User: A serine at the start of a helix sits among the hydrophobic side chains of this site on an anti-sigma factor antagonist from Chlorobiaceae. The binder is a nanobody.

Target: MIFHLDTSTGQSVGIVTLKNRIDASNSSELQKVFTQWLQQASVFIFDCKELDFIDSSGLGAIVSCLRKALEQHGDLKLAALGPKVSMIFELTKAKQLFSIFSDATEALQSFSTVGTK

Starting binder: EVQLVESGGGLVQPGRSLTLSCAASGFISDDDVMGWYRQAPGKQRELVALIGDGKTYYADSVKGRFTISRDNAKNSIYLQMNSLRPEDTALYYCAKVTLERSGGGFYLYEYWGQGTQVTVSS

A model of the two together, with the target as the first chain:
């Protein structure tokens, strides 16, 4: 996973690129590093374009990251969910928790026009 | 508290079939997400299949060979495992995944059974 801070909208947006798999083997690491990234930004985009697989542990980690961002009055948006990953979010009803965009550029633009919700 | 009890594991020859069962102590509905995970010795636990809201998901390694099903009247889910291979050898866990919204938050919870051993060997 790769972290990048984007300031092009006038607001610091944490852009996280998720790659390959998020599962029980790395879900705790994601949560740990996200707490560190919260020191640099309160609004985030998880770019899932290269994310091929997720299980319930990985989903739980992403839901926890959303909760932590919301606790700091921020948000966490998802971009570019593949069909398999989208199905896991749908089956668990977690898809309804997030604003979801077709790509990271569209998600980033949503922060420049609406500050919340 | 939800308790999950798996059964139906055993020793079988390659190419044979087994059916695993998981009985839940509490009420389950079509909205509950339940499924099967497995853990082979020295490997991380991996997702095998999920069922929820009339939909199913299968790991690529078992697609076409395994079928998950649900019987709400018996508070149970099943895993029909056909064309078993030695690489299917693992401890199989039943799981229930619940998204709960309470207080000011939302949490995803996993509930696990104790596991049932499946061994596929010639």
């Amino acid at each position: 996973m790769i972290f990048h801070l984007d300031t092009s909208t006038g607001q610091s947006v944490g852009i996280v690129t998720l790659k390959n798999r998020i599962d029980a083997s790395n879900s705790s690491e994601l949560q740990k590093v996200f707490t560190q990234w919260l020191q640099q930004a309160s609004v985030f985009i998880f770019d899932c374009k290269e994310l091929d697989f997720i299980d319930s542990s990985g989903l739980g980690a992403i839901v926890s990251c959303l909760r932590k961002a919301l606790e700091q009055h921020g948000d966490l948006k998802l971009a570019a969910l593949g069909p398999k990953v989208s199905m896991i979010f749908e089956l668990t009803k977690a898809k309804q928790l997030f604003s979801i965009f077709s790509d990271a550029t569209e998600a980033l633009q949503s922060f420049s026009t609406v500050g919340t919700k | 508290e939800v308790q999950l009890v798996e059964s139906g594991g055993g020793l079988v020859q390659p190419g044979r079939s087994l059916t695993l069962s998981c009985a839940a102590s509490g009420f389950i509905s079509d909205d509950d997400v339940m499924g099967w995970y497995r853990q082979a010795p020295g490997k991380q636990r991996e997702l095998v299949a999920l069922i929820g809201d009339g939909k199913t998901y299968y790991a690529d390694s078992v697609k076409g060979r395994f079928t998950i099903s649900r019987d709400n009247a018996k508070n149970s889910i099943y895993l029909q495992m056909n064309s078993l291979r030695p690489e299917d050898t693992a401890l199989y866990y039943c799981a229930k995944v619940t998204l709960e919204r309470s207080g000011g938050g939302f949490y995803l919870y996993e509930y696990w059974g104790q596991g049932t051993q499946v061994t596929v060997s010639s």

How do they meet?

Model: All structures and outcomes here are computed rather than measured. Numbering runs sequentially along each chain, not by an antibody scheme. That serine, target Ser56, meets Val97 and Glu110 of the binder's CDR3. Binder Val33 and Leu50 touch target Leu91, while binder Asp31, Lys55 and Asp60 form salt bridges with target Lys93, Glu90 and Lys84. Each variant is compared with the template, the best design so far.

User: Imagine changing only L50F. How would affinity compare?

Model: Predicted affinity is far higher. In CDR2, Leu50 rests on target Leu91, whereas Phe50 lies against target Ser56 and Ile88. Binder Tyr37 also gains a hydrogen bond to the Ser56 backbone. The ring probably fills this space better, and L50F enters the template.

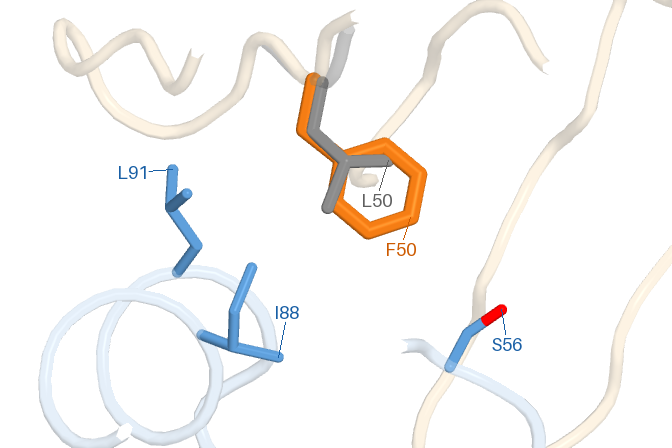
L50F beside target Ser56, Ile88 and Leu91, with the old side chain gray, the new one orange and target residues blue. In every panel, a dashed line is a polar contact in that particular model; the description keeps to bonds found in a majority of the models.

User: Does Y57Q reduce the binder's hold?

Model: Yes, the predicted hold is reduced. Tyr57 in CDR2 covers target Met87 and Ile88. Glutamine keeps Met87 and hydrogen-bonds to the target's Lys84 backbone, but loses Ile88. The new bond apparently cannot replace the ring's hydrophobic contact.

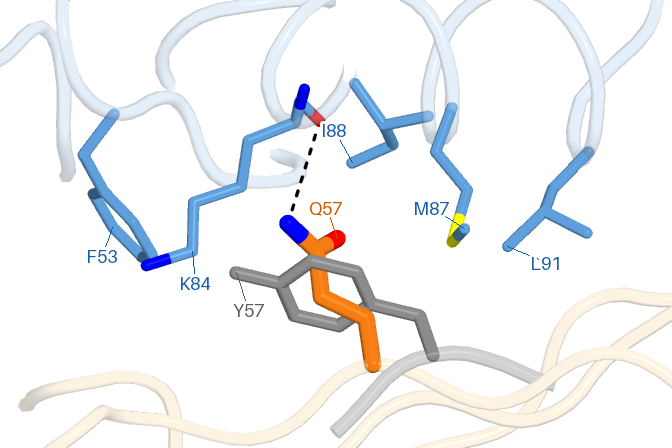
Y57Q with target Lys84, Met87 and Ile88.

User: Suppose G52M were introduced. What would happen?

Model: Binding is expected to weaken greatly. Gly52 in CDR2 only grazes target Leu91. Methionine contacts target Glu90 and Leu91, but the binder sits differently, which suggests the original arrangement has no room for it.

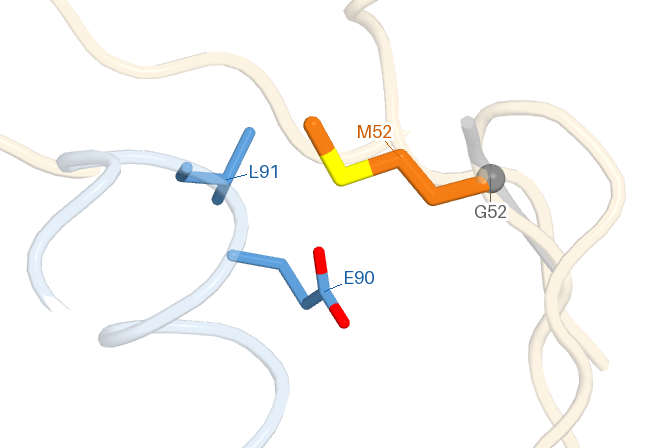
G52M near target Glu90 and Leu91, with the old binder laid onto the new pose.

User: Does Y57R/F106Y weaken or strengthen binding?

Model: It sharply weakens predicted binding. Binder Arg57 keeps target Met87 but loses Ile88. In CDR3, Phe106 touches target Val63, Leu66, Arg67, Leu70 and Leu97; tyrosine retains only Leu97 and the backbone hydrogen bond to Arg67. Lost hydrophobic contact may be the cost, though neither change can be blamed alone.

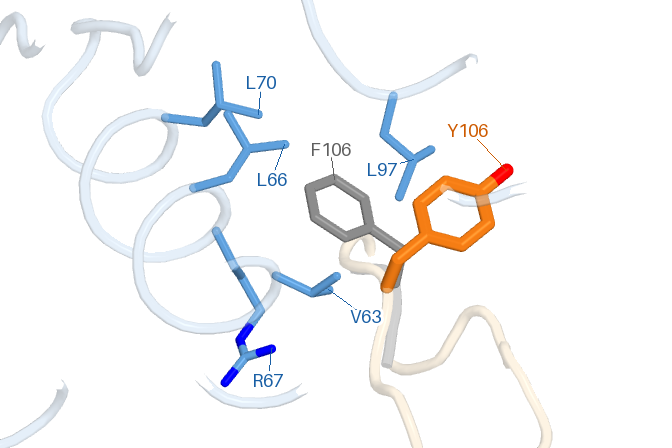
F106Y with target Val63, Leu66, Arg67, Leu70 and Leu97.

User: Should I expect E110Y to boost binding?

Model: No, expect a steep decline. Glu110 in CDR3 hydrogen-bonds to target Ser56 and Ser57, while the tyrosine variant has no reliable modelled placement. A carboxylate can accept bonds from both serines, an arrangement a bulky phenol probably cannot copy.

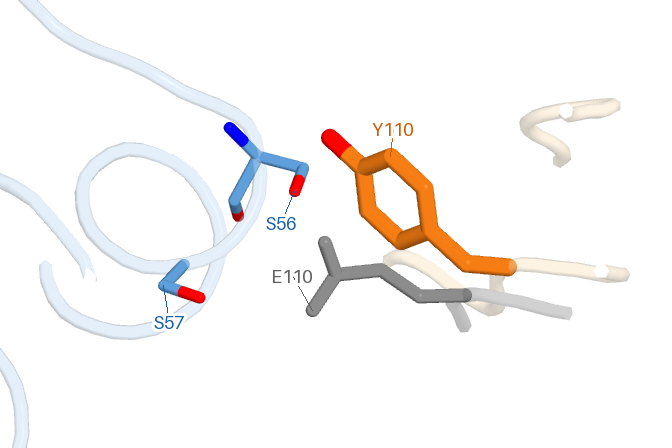
E110Y with target Ser56 and Ser57.

User: Is V33Y/K55N better, worse or a tie?

Model: Far worse, as modelled. In CDR1, Tyr33 keeps valine's contacts with target Leu91 and Thr92 and adds Lys93. In CDR2, Asn55 still touches Leu91 but lacks lysine's salt bridge to target Glu90. Binder Phe50 also leaves target Ile88. Crowding, the lost charge or both could be responsible.

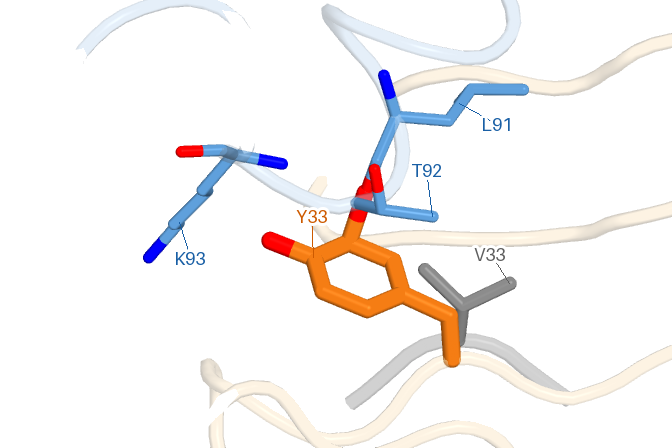
V33Y with target Leu91, Thr92 and Lys93.

User: How would affinity compare with V97H alone?

Model: It is predicted to be far lower. Binder Val97 sits against target Ser56, and with histidine no dependable complex emerges. A larger, polar ring may not fit there.

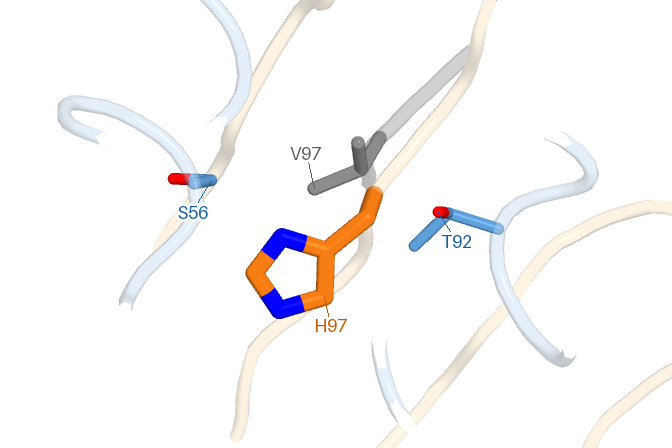
V97H with target Ser56 and Thr92.

User: Does E110V loosen the hold?

Model: Yes, the computed hold is much looser. Valine cannot make glutamate's side-chain hydrogen bonds to target Ser56 and Ser57, and the binder's placement becomes uncertain. Since small and large replacements both fare badly, those bonds probably matter.

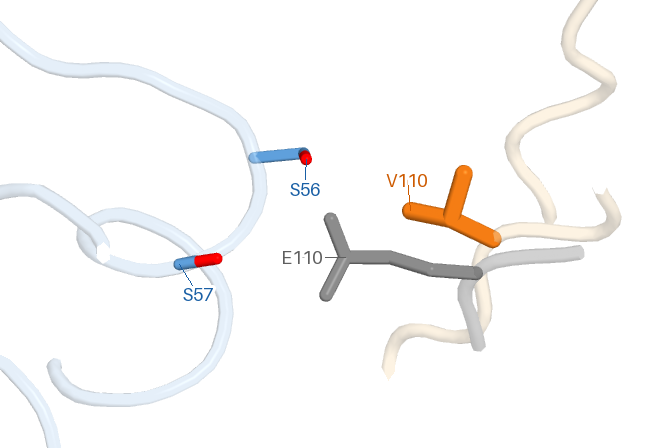
E110V with target Ser56 and Ser57.

User: What would happen with V97L?

Model: Predicted binding falls steeply. Leucine is hydrophobic like the valine that meets target Ser56, yet it yields no trustworthy pose. Together with histidine, this suggests a tight limit on size or shape.

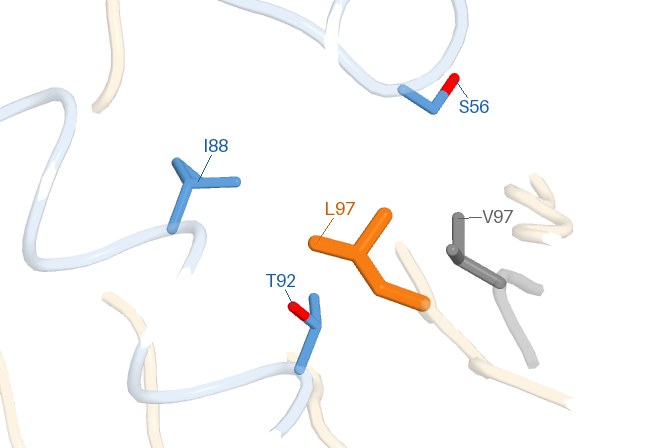
V97L with target Ser56, Ile88 and Thr92.

User: Does L99Y strengthen binding or weaken it?

Model: It greatly weakens modelled binding. Leu99 in CDR3 makes a hydrophobic contact with target Leu97. Tyrosine may be too bulky, but its position is too uncertain for contacts to explain the result.

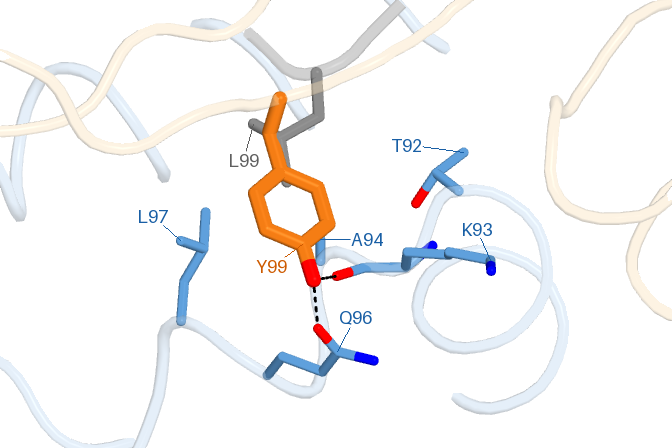
L99Y with target Lys93, Gln96 and Leu97.

User: Is a boost likely from G105D?

Model: No, expect about the same binding. Gly105 in CDR3 only brushes target Arg67, and so does aspartate. An opposite charge nearby seems to add little without closer contact, and the template keeps glycine.

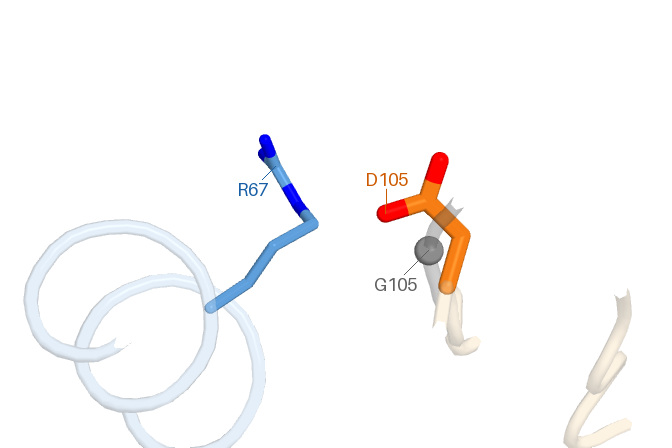
G105D with target Arg67.

User: How would you tag F50Y: better, worse or tie?

Model: Worse, by prediction. Binder Phe50 lies against target Ser56 and Ile88. Tyrosine hydrogen-bonds to the Ser56 side chain and backbone and touches target Ile88 and Leu91. These contacts do not explain the decline; perhaps burying the hydroxyl costs more than its bonds return.

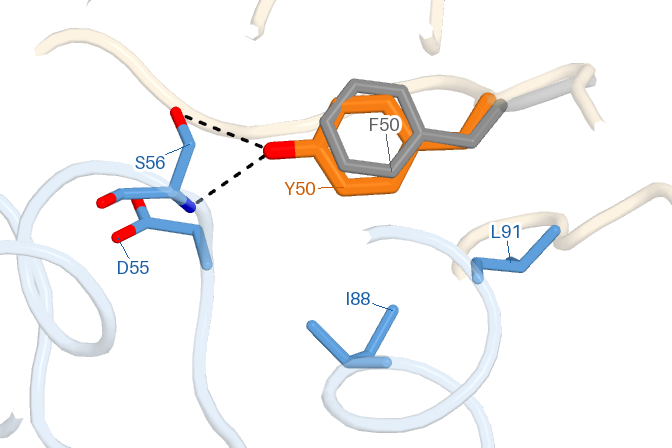
F50Y with target Ser56, Ile88 and Leu91.

User: Picture the template with only Y107E. How does affinity compare?

Model: Predicted affinity is roughly unchanged. Tyr107 in CDR3 leans on target Arg67, and glutamate forms a salt bridge with it instead. The two ways of engaging arginine appear similar in value, and tyrosine stays.

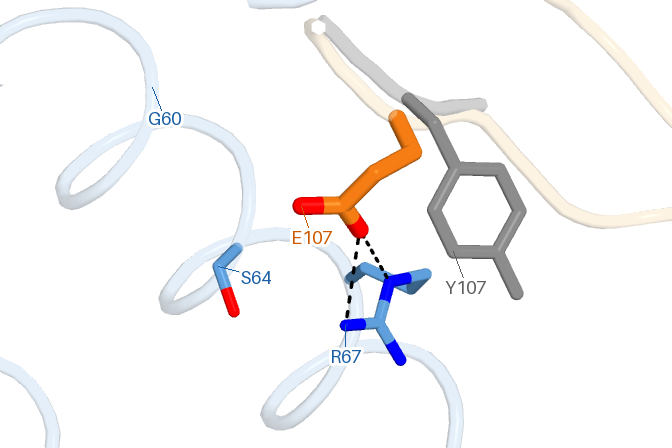
Y107E with target Gly60, Ser64 and Arg67.

User: Does Y57V/L108F reduce the hold?

Model: Yes, the modelled hold is reduced. Binder Val57 keeps tyrosine's contacts with target Met87 and Ile88. In CDR3, Leu108 covers target Leu59 and Gly60; phenylalanine adds Ser56, Val63 and Thr92, while binder Phe50 loses target Ile88. Extra bulk may disturb neighboring packing, but the two changes are not separated.

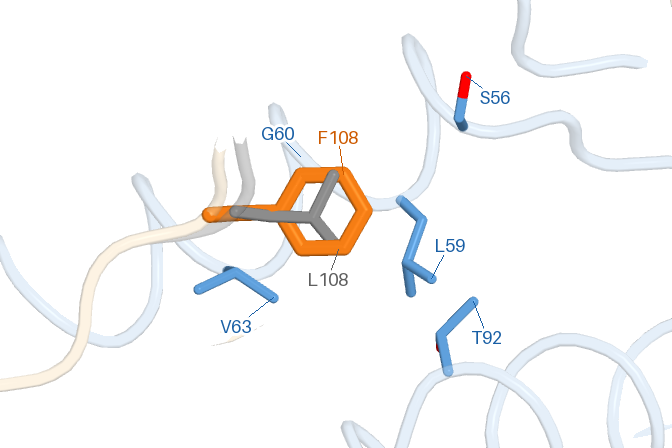
L108F with target Ser56, Leu59, Gly60, Val63 and Thr92.

User: Suppose the binder carried G105Y. What happens to binding?

Model: It is predicted to improve. Where glycine hardly reaches target Arg67, tyrosine lies across Arg67, Leu70 and Glu71. Binder Phe106 gives up its packing against target Val63, Leu66 and Arg67, but the newly covered helix surface apparently outweighs that. G105Y joins L50F in the template.

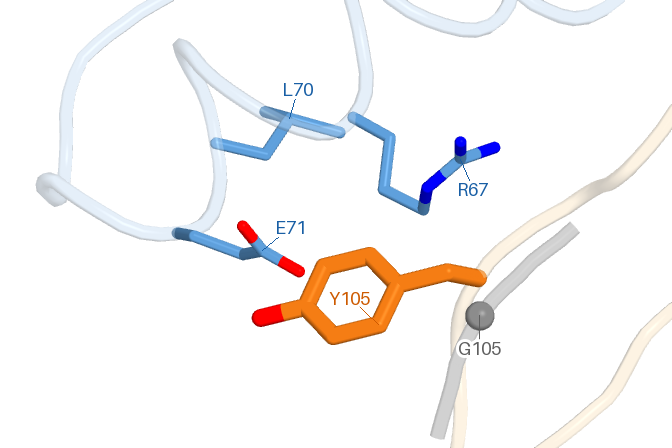
G105Y with target Arg67, Leu70 and Glu71.

User: Does D31Q weaken or strengthen binding?

Model: Neither; predicted binding is steady. Asp31 in CDR1 forms a salt bridge with target Lys93, whereas glutamine makes no lasting target contact. Water may compete with that bridge, limiting its worth. The template keeps aspartate.

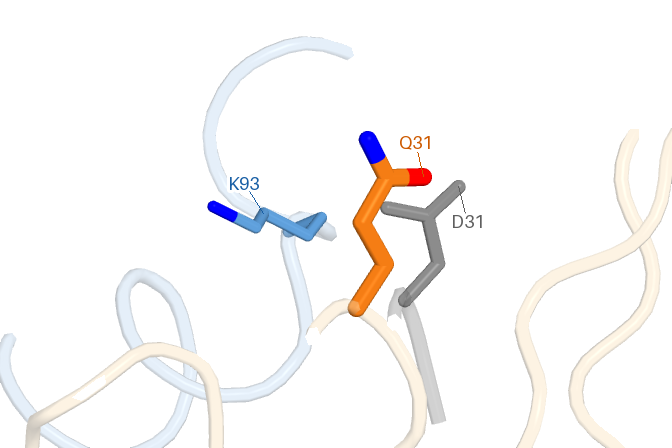
D31Q with target Lys93.

User: Should I expect a gain from L108Y?

Model: No, expect a large decline. Binder Leu108 touches target Ser56, Leu59 and Gly60; tyrosine trades Ser56 for Val63 and Thr92. Binder Phe50 loses target Ile88, and binder Val97 loses Ser56. As with phenylalanine, the ring may push neighbors out of place.

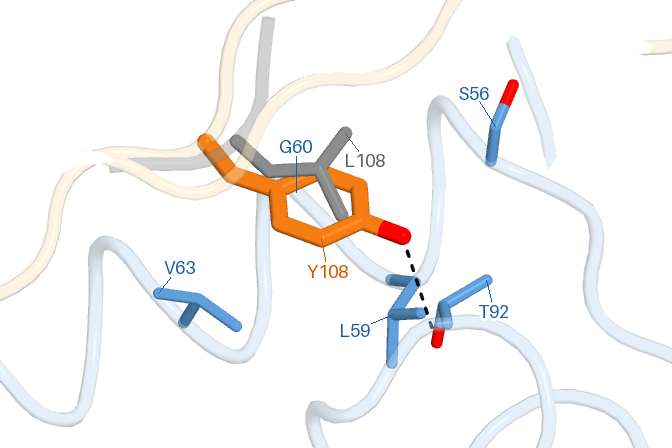
L108Y with target Ser56, Leu59, Gly60, Val63 and Thr92.

User: Better, worse or tie for V33Y/L108V?

Model: Far worse in the predictions. In the template, Val33 meets target Thr92 and Leu108 meets target Ser56, Leu59 and Gly60. The variant cannot be placed with confidence. Tyrosine might crowd its site or valine fall short, but neither is isolated.

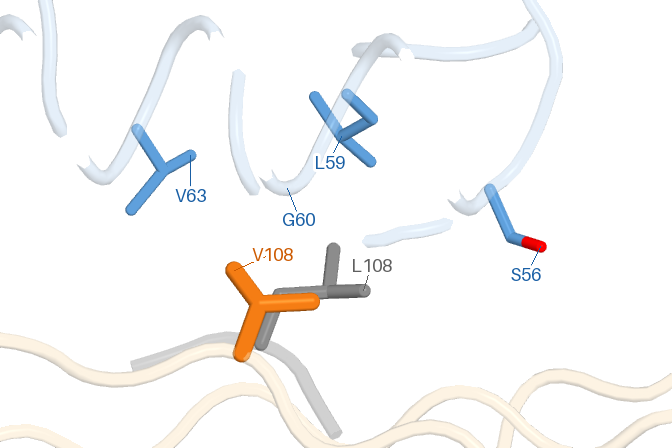
L108V with target Ser56, Leu59, Gly60 and Val63.

User: Imagine the template with V33L/F106P. How would affinity compare?

Model: Predicted affinity is higher. Binder Leu33 adds target Leu91 to valine's Thr92 contact. Binder Pro106 keeps phenylalanine's contact with target Leu97 and backbone hydrogen bond to Arg67, and adds Val63 and Leu66. Binder Leu108 trades target Ser56 for Val63, and binder Lys55 leaves target Leu91. Leucine's reach or proline's stiffening of the loop could help, though the credit cannot be divided. Both enter the template.

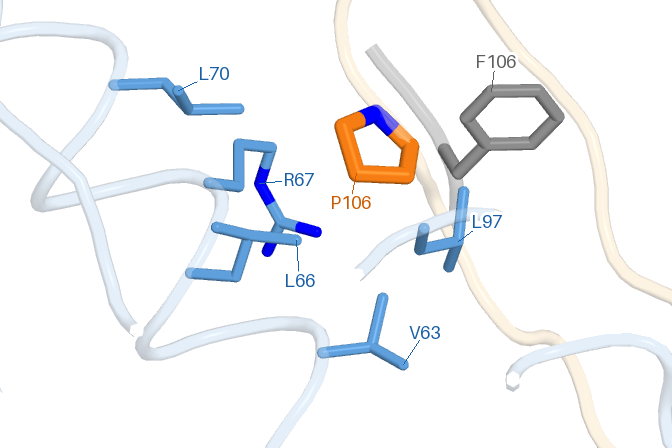
F106P with target Val63, Leu66, Arg67 and Leu97.

User: Which design ranks highest overall?

Model: The one carrying V33L/L50F/G105Y/F106P. Its predicted binding is far better than the starting binder's, and its interface is modelled with confidence.

Sequence: EVQLVESGGGLVQPGRSLTLSCAASGFISDDDLMGWYRQAPGKQRELVAFIGDGKTYYADSVKGRFTISRDNAKNSIYLQMNSLRPEDTALYYCAKVTLERSGGYPYLYEYWGQGTQVTVSS

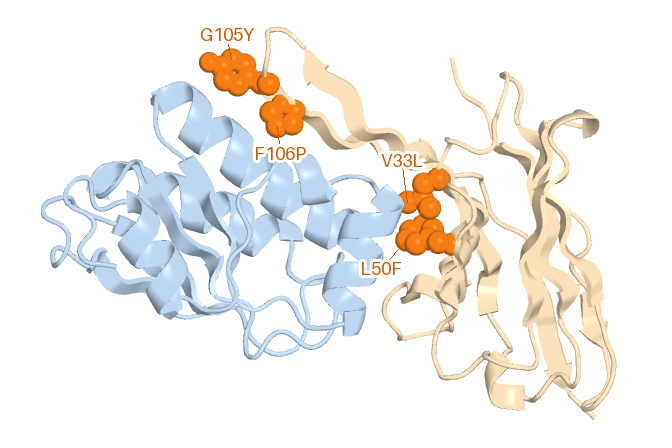
The whole final complex, with the target pale blue, the binder pale orange and side chains that differ from the start as orange spheres.

User: What does this target want from a binder?

Model: At target Ser56 and Ser57, the predictions favor hydrogen bonds from binder Glu110, with Tyr37 also bonding to Ser56 and compact Val97 alongside. Around target Ile88, Leu91 and Thr92, they favor hydrophobic cover from binder Phe50, Tyr57 and Leu33, with tiny Gly52 leaving room. Along the target helix from Leu59 to Glu71, they favor the binder's aliphatic Leu108, aromatic Tyr105 and Pro106, the last assessed only together with Leu33. Binder Leu99 covers target Leu97.

Binder positions 31 and 107 look more forgiving, since losing or gaining a salt bridge there makes little predicted difference. The predictions argue against replacing the binder's Glu110, enlarging its side chains at 52, 97, 99 or 108, and putting a hydroxyl on Phe50 or glutamine at 57 for the sake of extra hydrogen bonds.